Q: The target is RNA polymerase sigma factor 70 region 4 type 2 domain-containing protein.

Target sequence: MDEKTRTRVGGPEDPREGLEAVVALRRTLEALEAAQVENAFVAGWSWARIAEVLGVSRQAVHKKHAGRIRARYPGQPPGGKGGDA

Starting binder sequence: MIIDEIEELIKEVDELIERVREELKDDEDAEELVGQIEETKKMLKKFRERLKKNPEYESSPAAKSHLSLLRLNKELNEALFEALKEQAKKKQ

Computed backbone of the complex, before any changes:
């Protein structure tokens, strides 16, 4: 990175703030995902069904969300009362 | 003007924080939500100061895109708030 490029840090089109906004949005979206996975679990969805909608593997959903959700709902199996997957 | 929209968003963010603290009192997820909303407020204030120092930036596509990202973040925090409220009812 040359000196001219460094002196433009913080200028009108400096990408830092835009990237920081993307990071903040991703963090909020991750929190919202966690809340919606929990809603689906409570509604009786299996991990497989949740993963299918999210476009990720069942293992990824389980690794990311299962510990927290099972701690909050310790009597409810995935795909519980009404799950059809 | 983008600065006017930022001032409006800051006001909306302050109101959202107040509602979260009032309606989700003692909820285990409320502190994290407030923290995320406070971060959005910080970003809005930084952006406001940058626009004040660089008036030519306010009309740029980059500034409009930046505002859109922060507005969307606030809207997602509102959606998270609603989801947490619903979950709090079920934990009763």
């Amino acid at each position: 990175m040359d000196e001219k490029t460094r002196t433009r840090v913080g200028g009108p089109e400096d990408p830092r703030e835009g990237l920081e906004a993307v990071v903040a949005l991703r963090r909020t979206l991750e929190a919202l995902e966690a809340a919606q996975v929990e809603n689906a679990f409570v509604a009786g969805w299996s991990w497989a069904r949740i993963a299918e909608v999210l476009g990720v593997s069942r293992q990824a959903v389980h690794k990311k969300h299962a510990g927290r959700i099972r701690a909050r709902y310790p009597g409810q199996p995935p795909g519980g009362k009404g799950g059809d997957a | 003007m983008i600065i006017d929209e930022i001032e409006e968003l800051i006001k909306e963010v302050d109101e959202l924080i107040e509602r979260v603290r009032e309606e989700l009192k003692d909820d285990e997820d409320a502190e994290e939500l407030v923290g995320q909303i406070e971060e959005t407020k910080k970003m809005l204030k930084k952006f406001r100061e940058r626009l004040k120092k660089n008036p030519e930036y306010e009309s740029s596509p980059a500034a409009k895109s930046h505002l859109s990202l922060l507005r969307l973040n606030k809207e997602l925090n509102e959606a998270l708030f609603e989801a947490l409220k619903e979950q709090a009812k079920k934990k009763q």

A: Every structure and binding outcome discussed here is a computational prediction, not a measurement.

Q: How does predicted binding shift, if at all, with K46I in the binder?

A: It shifts downward, so the starting binder remains the working design. K46, on helix 2, only grazes target E17 and E20, and the variant yields no reliable pose from which to read contacts. A positive charge may suit that acidic patch better than a hydrophobic group.

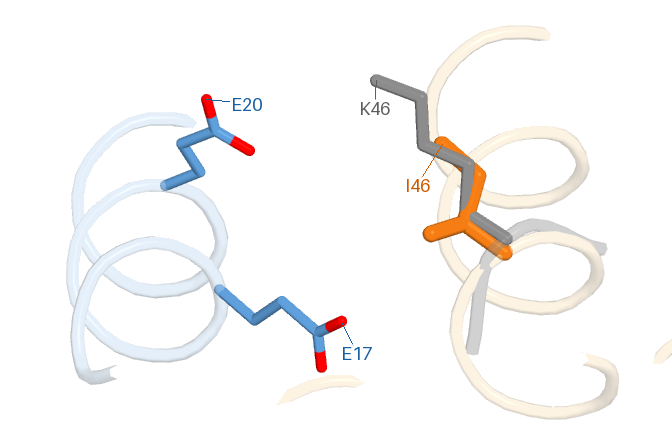
K46I beside target E17 and E20, with the old side chain gray, the new one orange and target residues blue. The close-ups each come from a single predicted structure, whose polar contacts are dashed; a bond that most other predictions lack is treated as absent in the text.

Q: Is predicted binding lower or higher after N73Y?

A: Much lower. On helix 4, binder N73 hydrogen bonds to target T28 and the backbone of A24 while resting against L25. The tyrosine variant cannot be placed with confidence, but a large ring plausibly overfills the space the amide occupies.

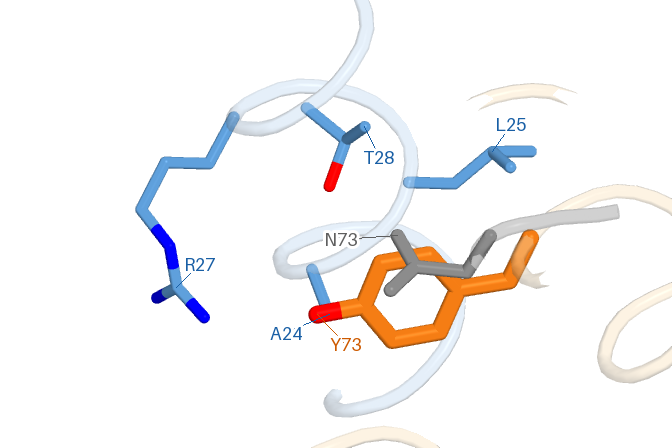
N73Y with target A24, L25, R27 and T28.

Q: Would you expect R50K to destabilise the complex?

A: No, it is likely stabilised, and K50 enters the working design. Lysine at this helix 2 position keeps the salt bridge to target E17 and the contact with P12, but loses arginine's packing on E17 and hydrogen bonds to the P12 and D14 backbone. Elsewhere, binder L76 and N77 engage target T28, while binder M43 leaves target E20. The local contacts alone don't explain the gain.

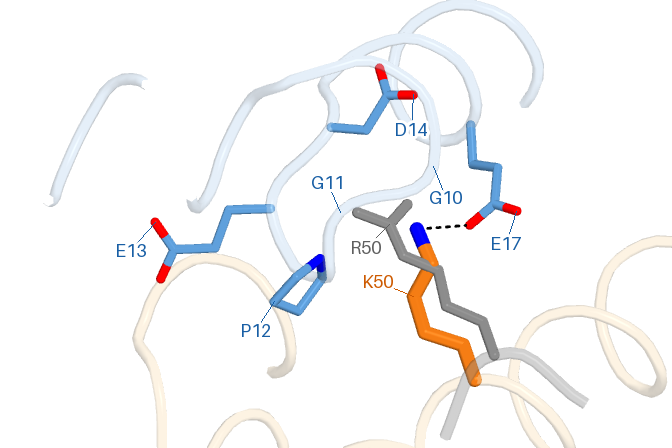
R50K with target G10 through D14 and E17.

Q: Does L84R weaken predicted binding?

A: No, it looks unaffected, and L84 stays. This helix 4 leucine just brushes target A35. Arginine packs there and forms a salt bridge with target E38, but also approaches target R72, so attraction and repulsion may cancel.

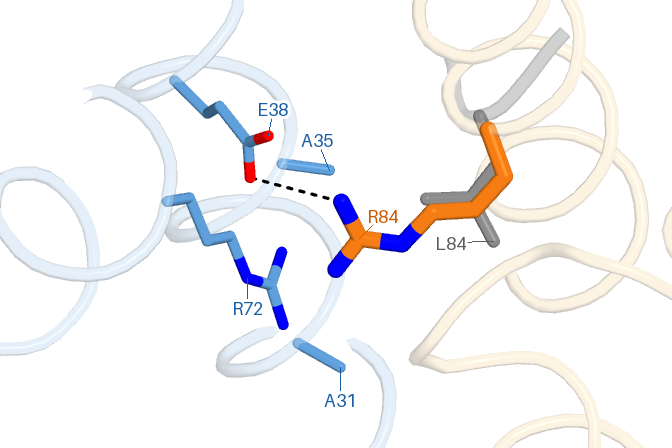
L84R with target A31, A35, E38 and R72.

Q: What's the predicted verdict on L70N?

A: Unfavorable: weaker binding. L70, on helix 4, has only marginal contact with target A21, and asparagine has no lasting contact at all. Binder Y57 also loses target E13, and binder L76 loses target T28. Perhaps the leucine supports the binder's own packing, holding other residues in position.

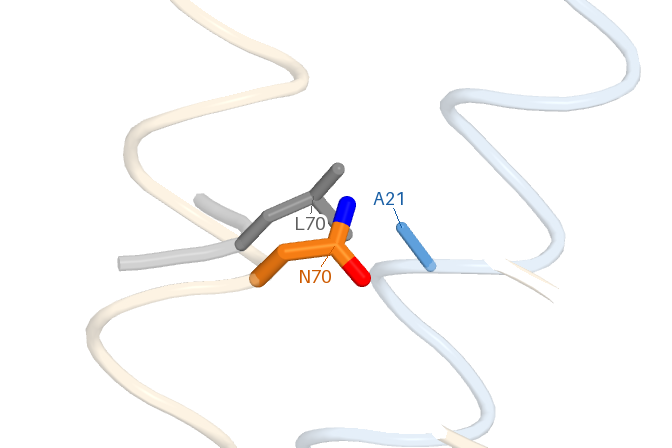
L70N with target A21.

Q: Can you tell me how N77Q shifts modelled binding?

A: Upward, and it is carried forward. At this helix 4 position, asparagine's hydrogen bond to target T28 gives way to packing by the longer glutamine. Binder M43 and L72 pick up target E20 and L25 respectively, while binder L76 loses target T28 and L29. The extra reach may let the helix settle more comfortably.

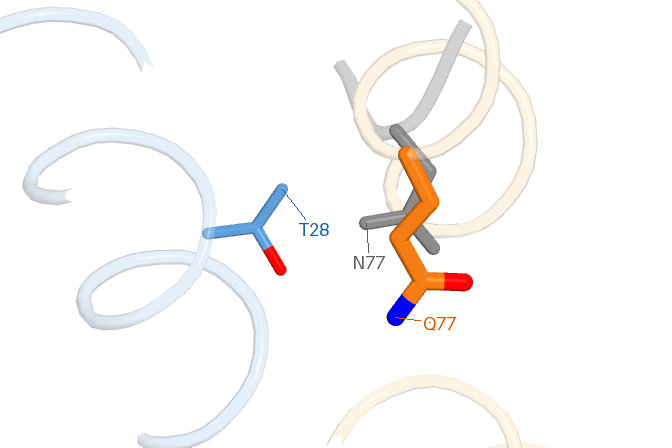
N77Q with target T28.

Q: Does N73A leave predicted binding lower or higher?

A: Far lower. Alanine still touches target L25 but cannot make asparagine's hydrogen bond to T28. Binder Q36 and Q77 bond to that threonine instead, apparently without compensating. Together with the tyrosine result, this suggests the site needs a polar group of a particular size.

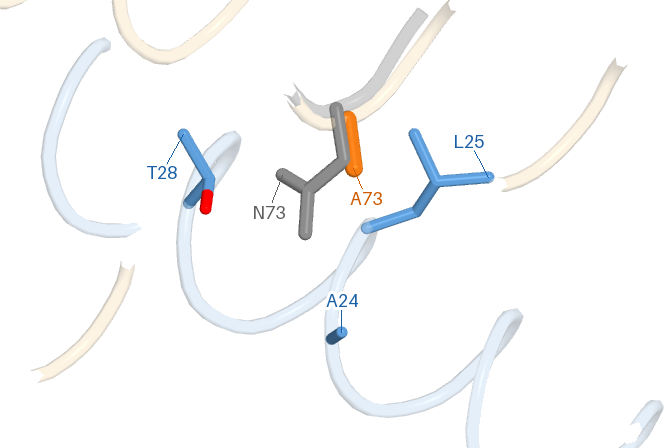
N73A with target A24, L25 and T28.

Q: Would you expect K46R to destabilise the complex?

A: No, stability likely stays the same, and lysine is retained. In the working design, K46 now packs and forms a salt bridge with target E17. Arginine pairs with target E20 instead, and binder E39 loses its salt bridge to target R27. Either nearby glutamate seems an adequate partner.

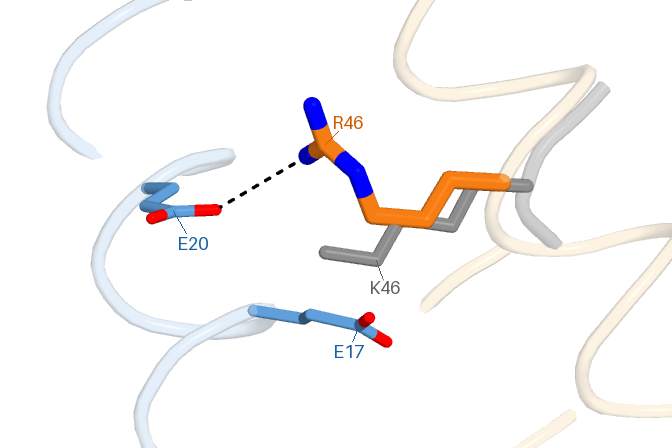
K46R with target E17 and E20.

Q: With Q77 in place, does L84R weaken modelled binding?

A: No, it again looks unaffected and is not adopted. Leucine has no persistent target contact here, while arginine reaches target A35 and E38. The neighbouring positive charge of target R72 may still offset the salt bridge.

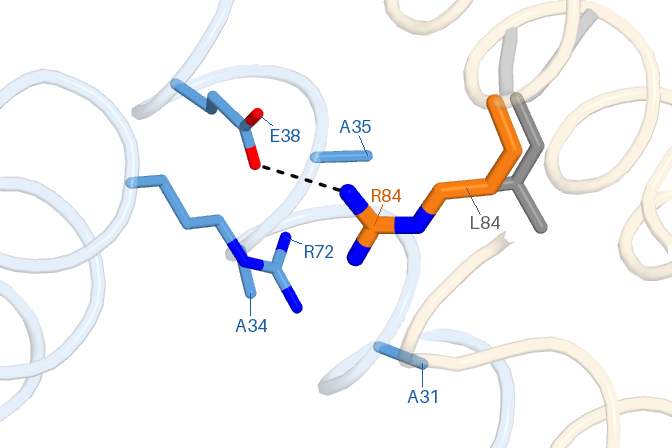
L84R with target A31, A34, A35, E38 and R72.

Q: What's the predicted verdict on Q36L in the binder?

A: Favorable: stronger binding, so L36 joins the working design. The helix 2 glutamine only skims target R27, T28 and A31, whereas leucine packs against R27, probably using the hydrocarbon stretch of that side chain. Binder N73 also regains its hydrogen bond to the target A24 backbone, and binder Q77 bonds to target T28.

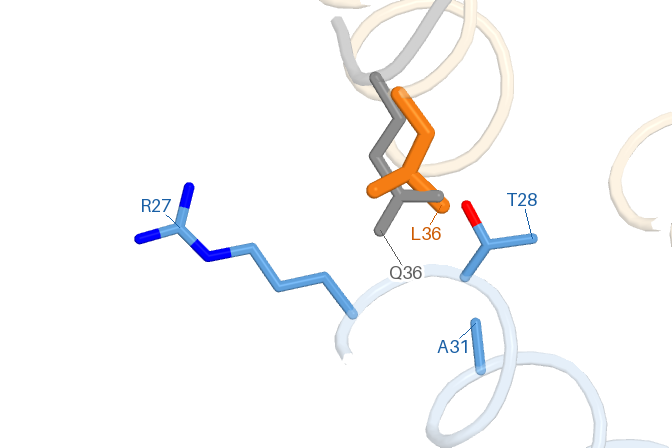
Binder Q36L with target R27, T28 and A31.

Q: How, if at all, does predicted binding shift with N73S?

A: It shifts downward. Asparagine's two hydrogen bonds and its packing are replaced by faint contacts with target A21, A24, L25 and T28. Serine is polar but presumably too short to bridge the site, so N73 stays.

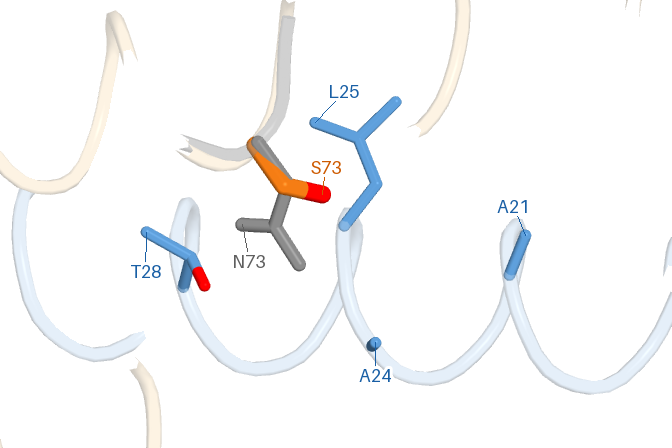
N73S with target A21, A24, L25 and T28.

Q: Is modelled binding lower or higher after A62Q?

A: Neither; it is essentially the same, and alanine stays. Both residues lie against target E13 from helix 4, and the longer polar side chain finds no additional partner.

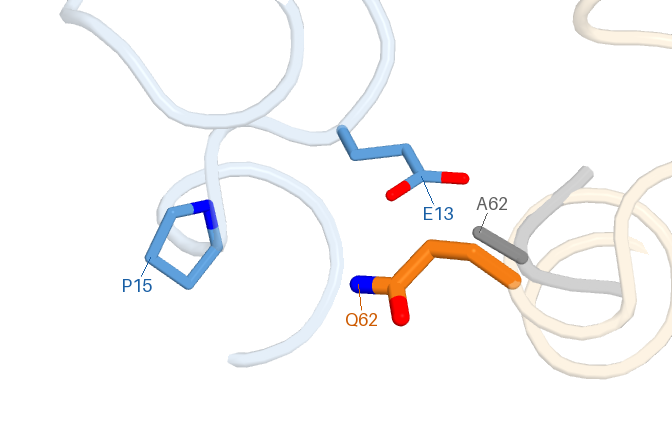
A62Q with target E13 and P15.

Q: Now that L36 is present, would you expect K46R to destabilise the complex?

A: No, stability is likely unchanged, so K46 remains. Lysine's packing on target E17 is exchanged for a salt bridge to target E20. With isoleucine faring worse, the position seems to favor a long, positive side chain of either kind.

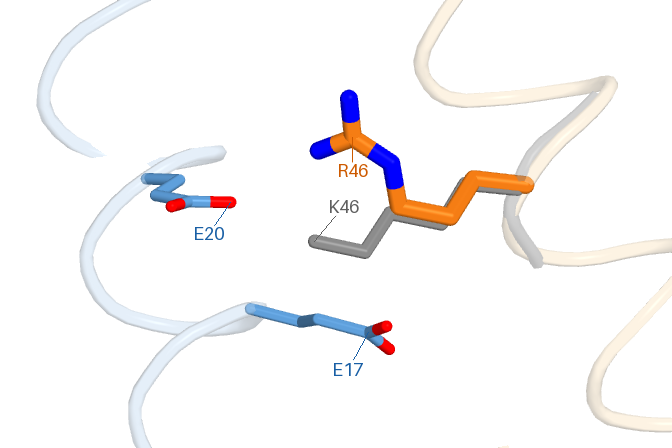
K46R with target E17 and E20.

Q: Does the reversal K50R weaken predicted binding?

A: No, it looks unaffected, and K50 stays. Lysine now hydrogen bonds to the backbone of target G11 and P12. Arginine keeps only the P12 bond of that pair and shifts its packing from P12 to E17, while both form the E17 salt bridge. Lysine's earlier advantage may therefore depend on the surrounding sequence.

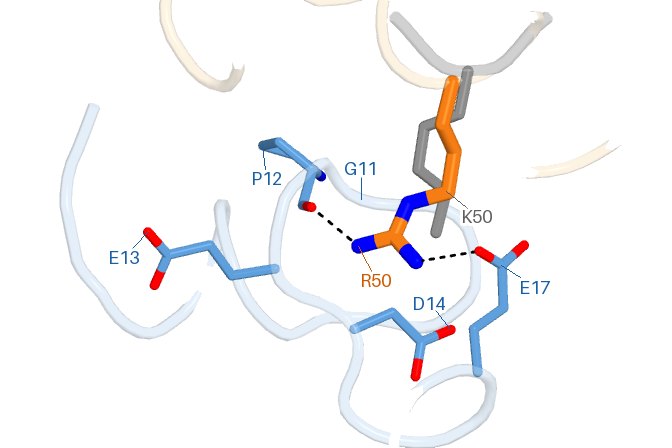
K50R with target G11 through D14 and E17.

Q: What's the modelled verdict on L72I?

A: Indifferent: no real change, so leucine is kept. Both isomers sit against target L25 from helix 4, suggesting that this hydrophobic contact tolerates different branching.

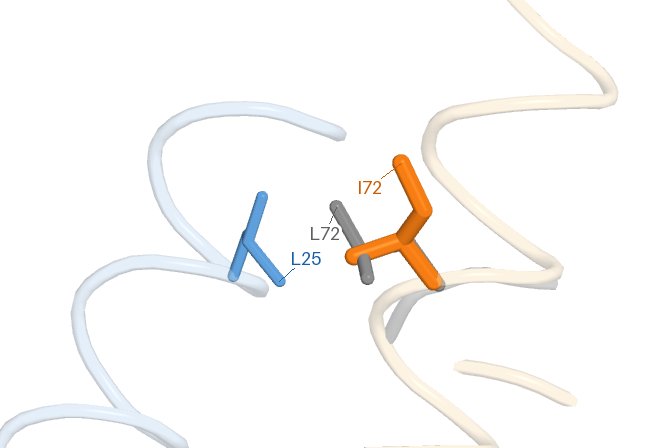
L72I with target L25.

Q: Could you tell me how A83P shifts predicted binding?

A: It doesn't appreciably, and it is not adopted. A83, on helix 4, lies at the fringe of target A35, Q36 and N39. Proline packs against A35, but its tendency to strain a helix may offset that contact.

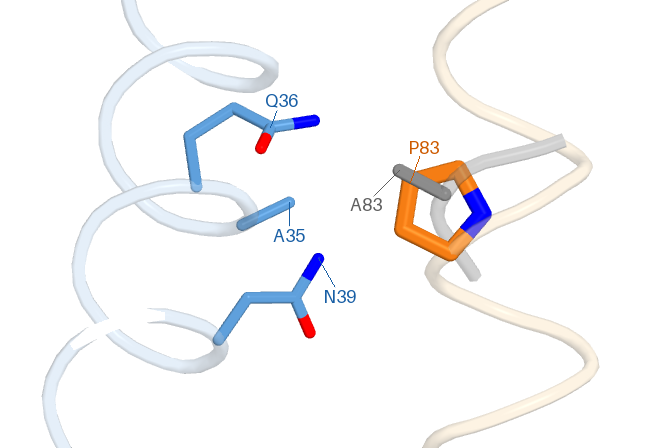
A83P with target A35, Q36 and N39.

Q: Is predicted binding lower or higher after A83I?

A: Higher, and I83 enters the working design. Isoleucine packs against target Q36, which alanine scarcely reaches, and binder L76 gains contacts with target L29 and L32. The larger hydrophobic group probably fills spare room without proline's backbone constraint.

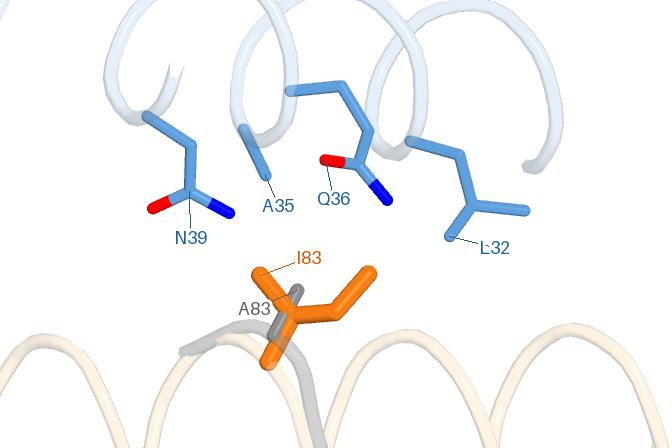
A83I with target L32, A35, Q36 and N39.

Q: Would you expect K91R to destabilise the complex?

A: No, stability likely stays the same, and K91 is retained. Near the end of helix 4, either residue forms a salt bridge with target E38 while lying close to target R72, so the balance of charges is preserved.

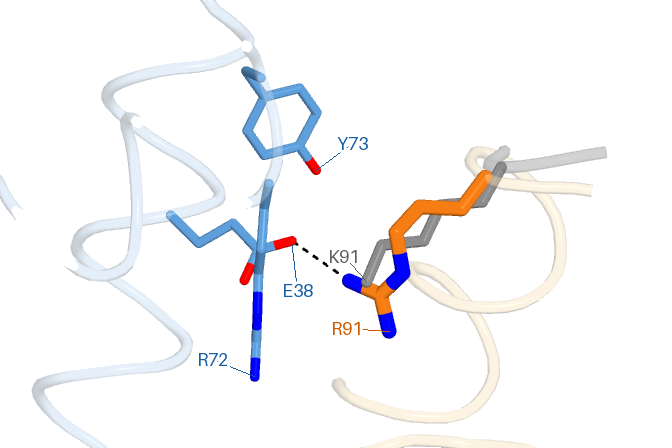
K91R with target E38, R72 and Y73.

Q: Which design comes out best overall?

A: The one carrying Q36L, R50K, N77Q and A83I. It is predicted to bind far better than the starting binder, with a confidently modelled interface.

Final sequence: MIIDEIEELIKEVDELIERVREELKDDEDAEELVGLIEETKKMLKKFREKLKKNPEYESSPAAKSHLSLLRLNKELQEALFEILKEQAKKKQ

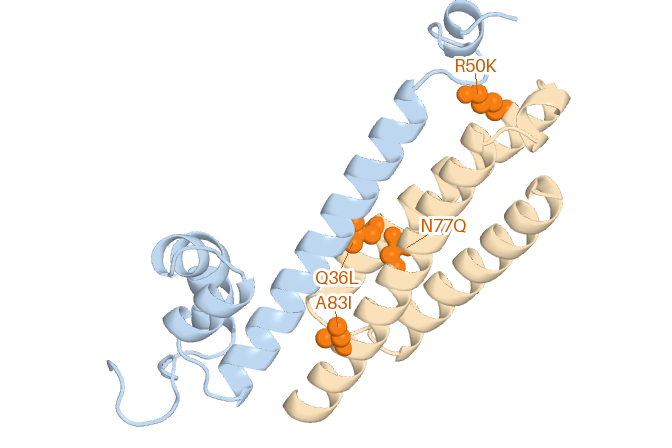
The final complex, with the target pale blue, the binder pale orange and side chains that differ from the start as orange spheres.

Q: What does this target want from a binder?

A: The predictions favor a hydrophobic stripe along binder helix 4, with L69, L72, L76 and L80 covering target A21, L25, L29, A31 and L32, and I83 extending it to target Q36. From helix 2, binder L36 and M43 add packing on target R27 and around A24.

Within that surface, they favor well-fitted amides. Binder N73 bridges the target A24 backbone and T28, and is the most sensitive position tested. Binder Q77 also engages target T28, while binder Q87 bonds to target N39 and the A35 backbone.

At the edges, they favor complementary charges: lysine or arginine at binder positions 46 and 50 for target E17 and E20, and acidic binder E28 and D29 for target R72.

They argue against tyrosine, alanine or serine at binder position 73, isoleucine at 46 and asparagine at 70. Arginine at 84 or 91 brings no predicted gain, perhaps because reaching target E38 also means approaching target R72.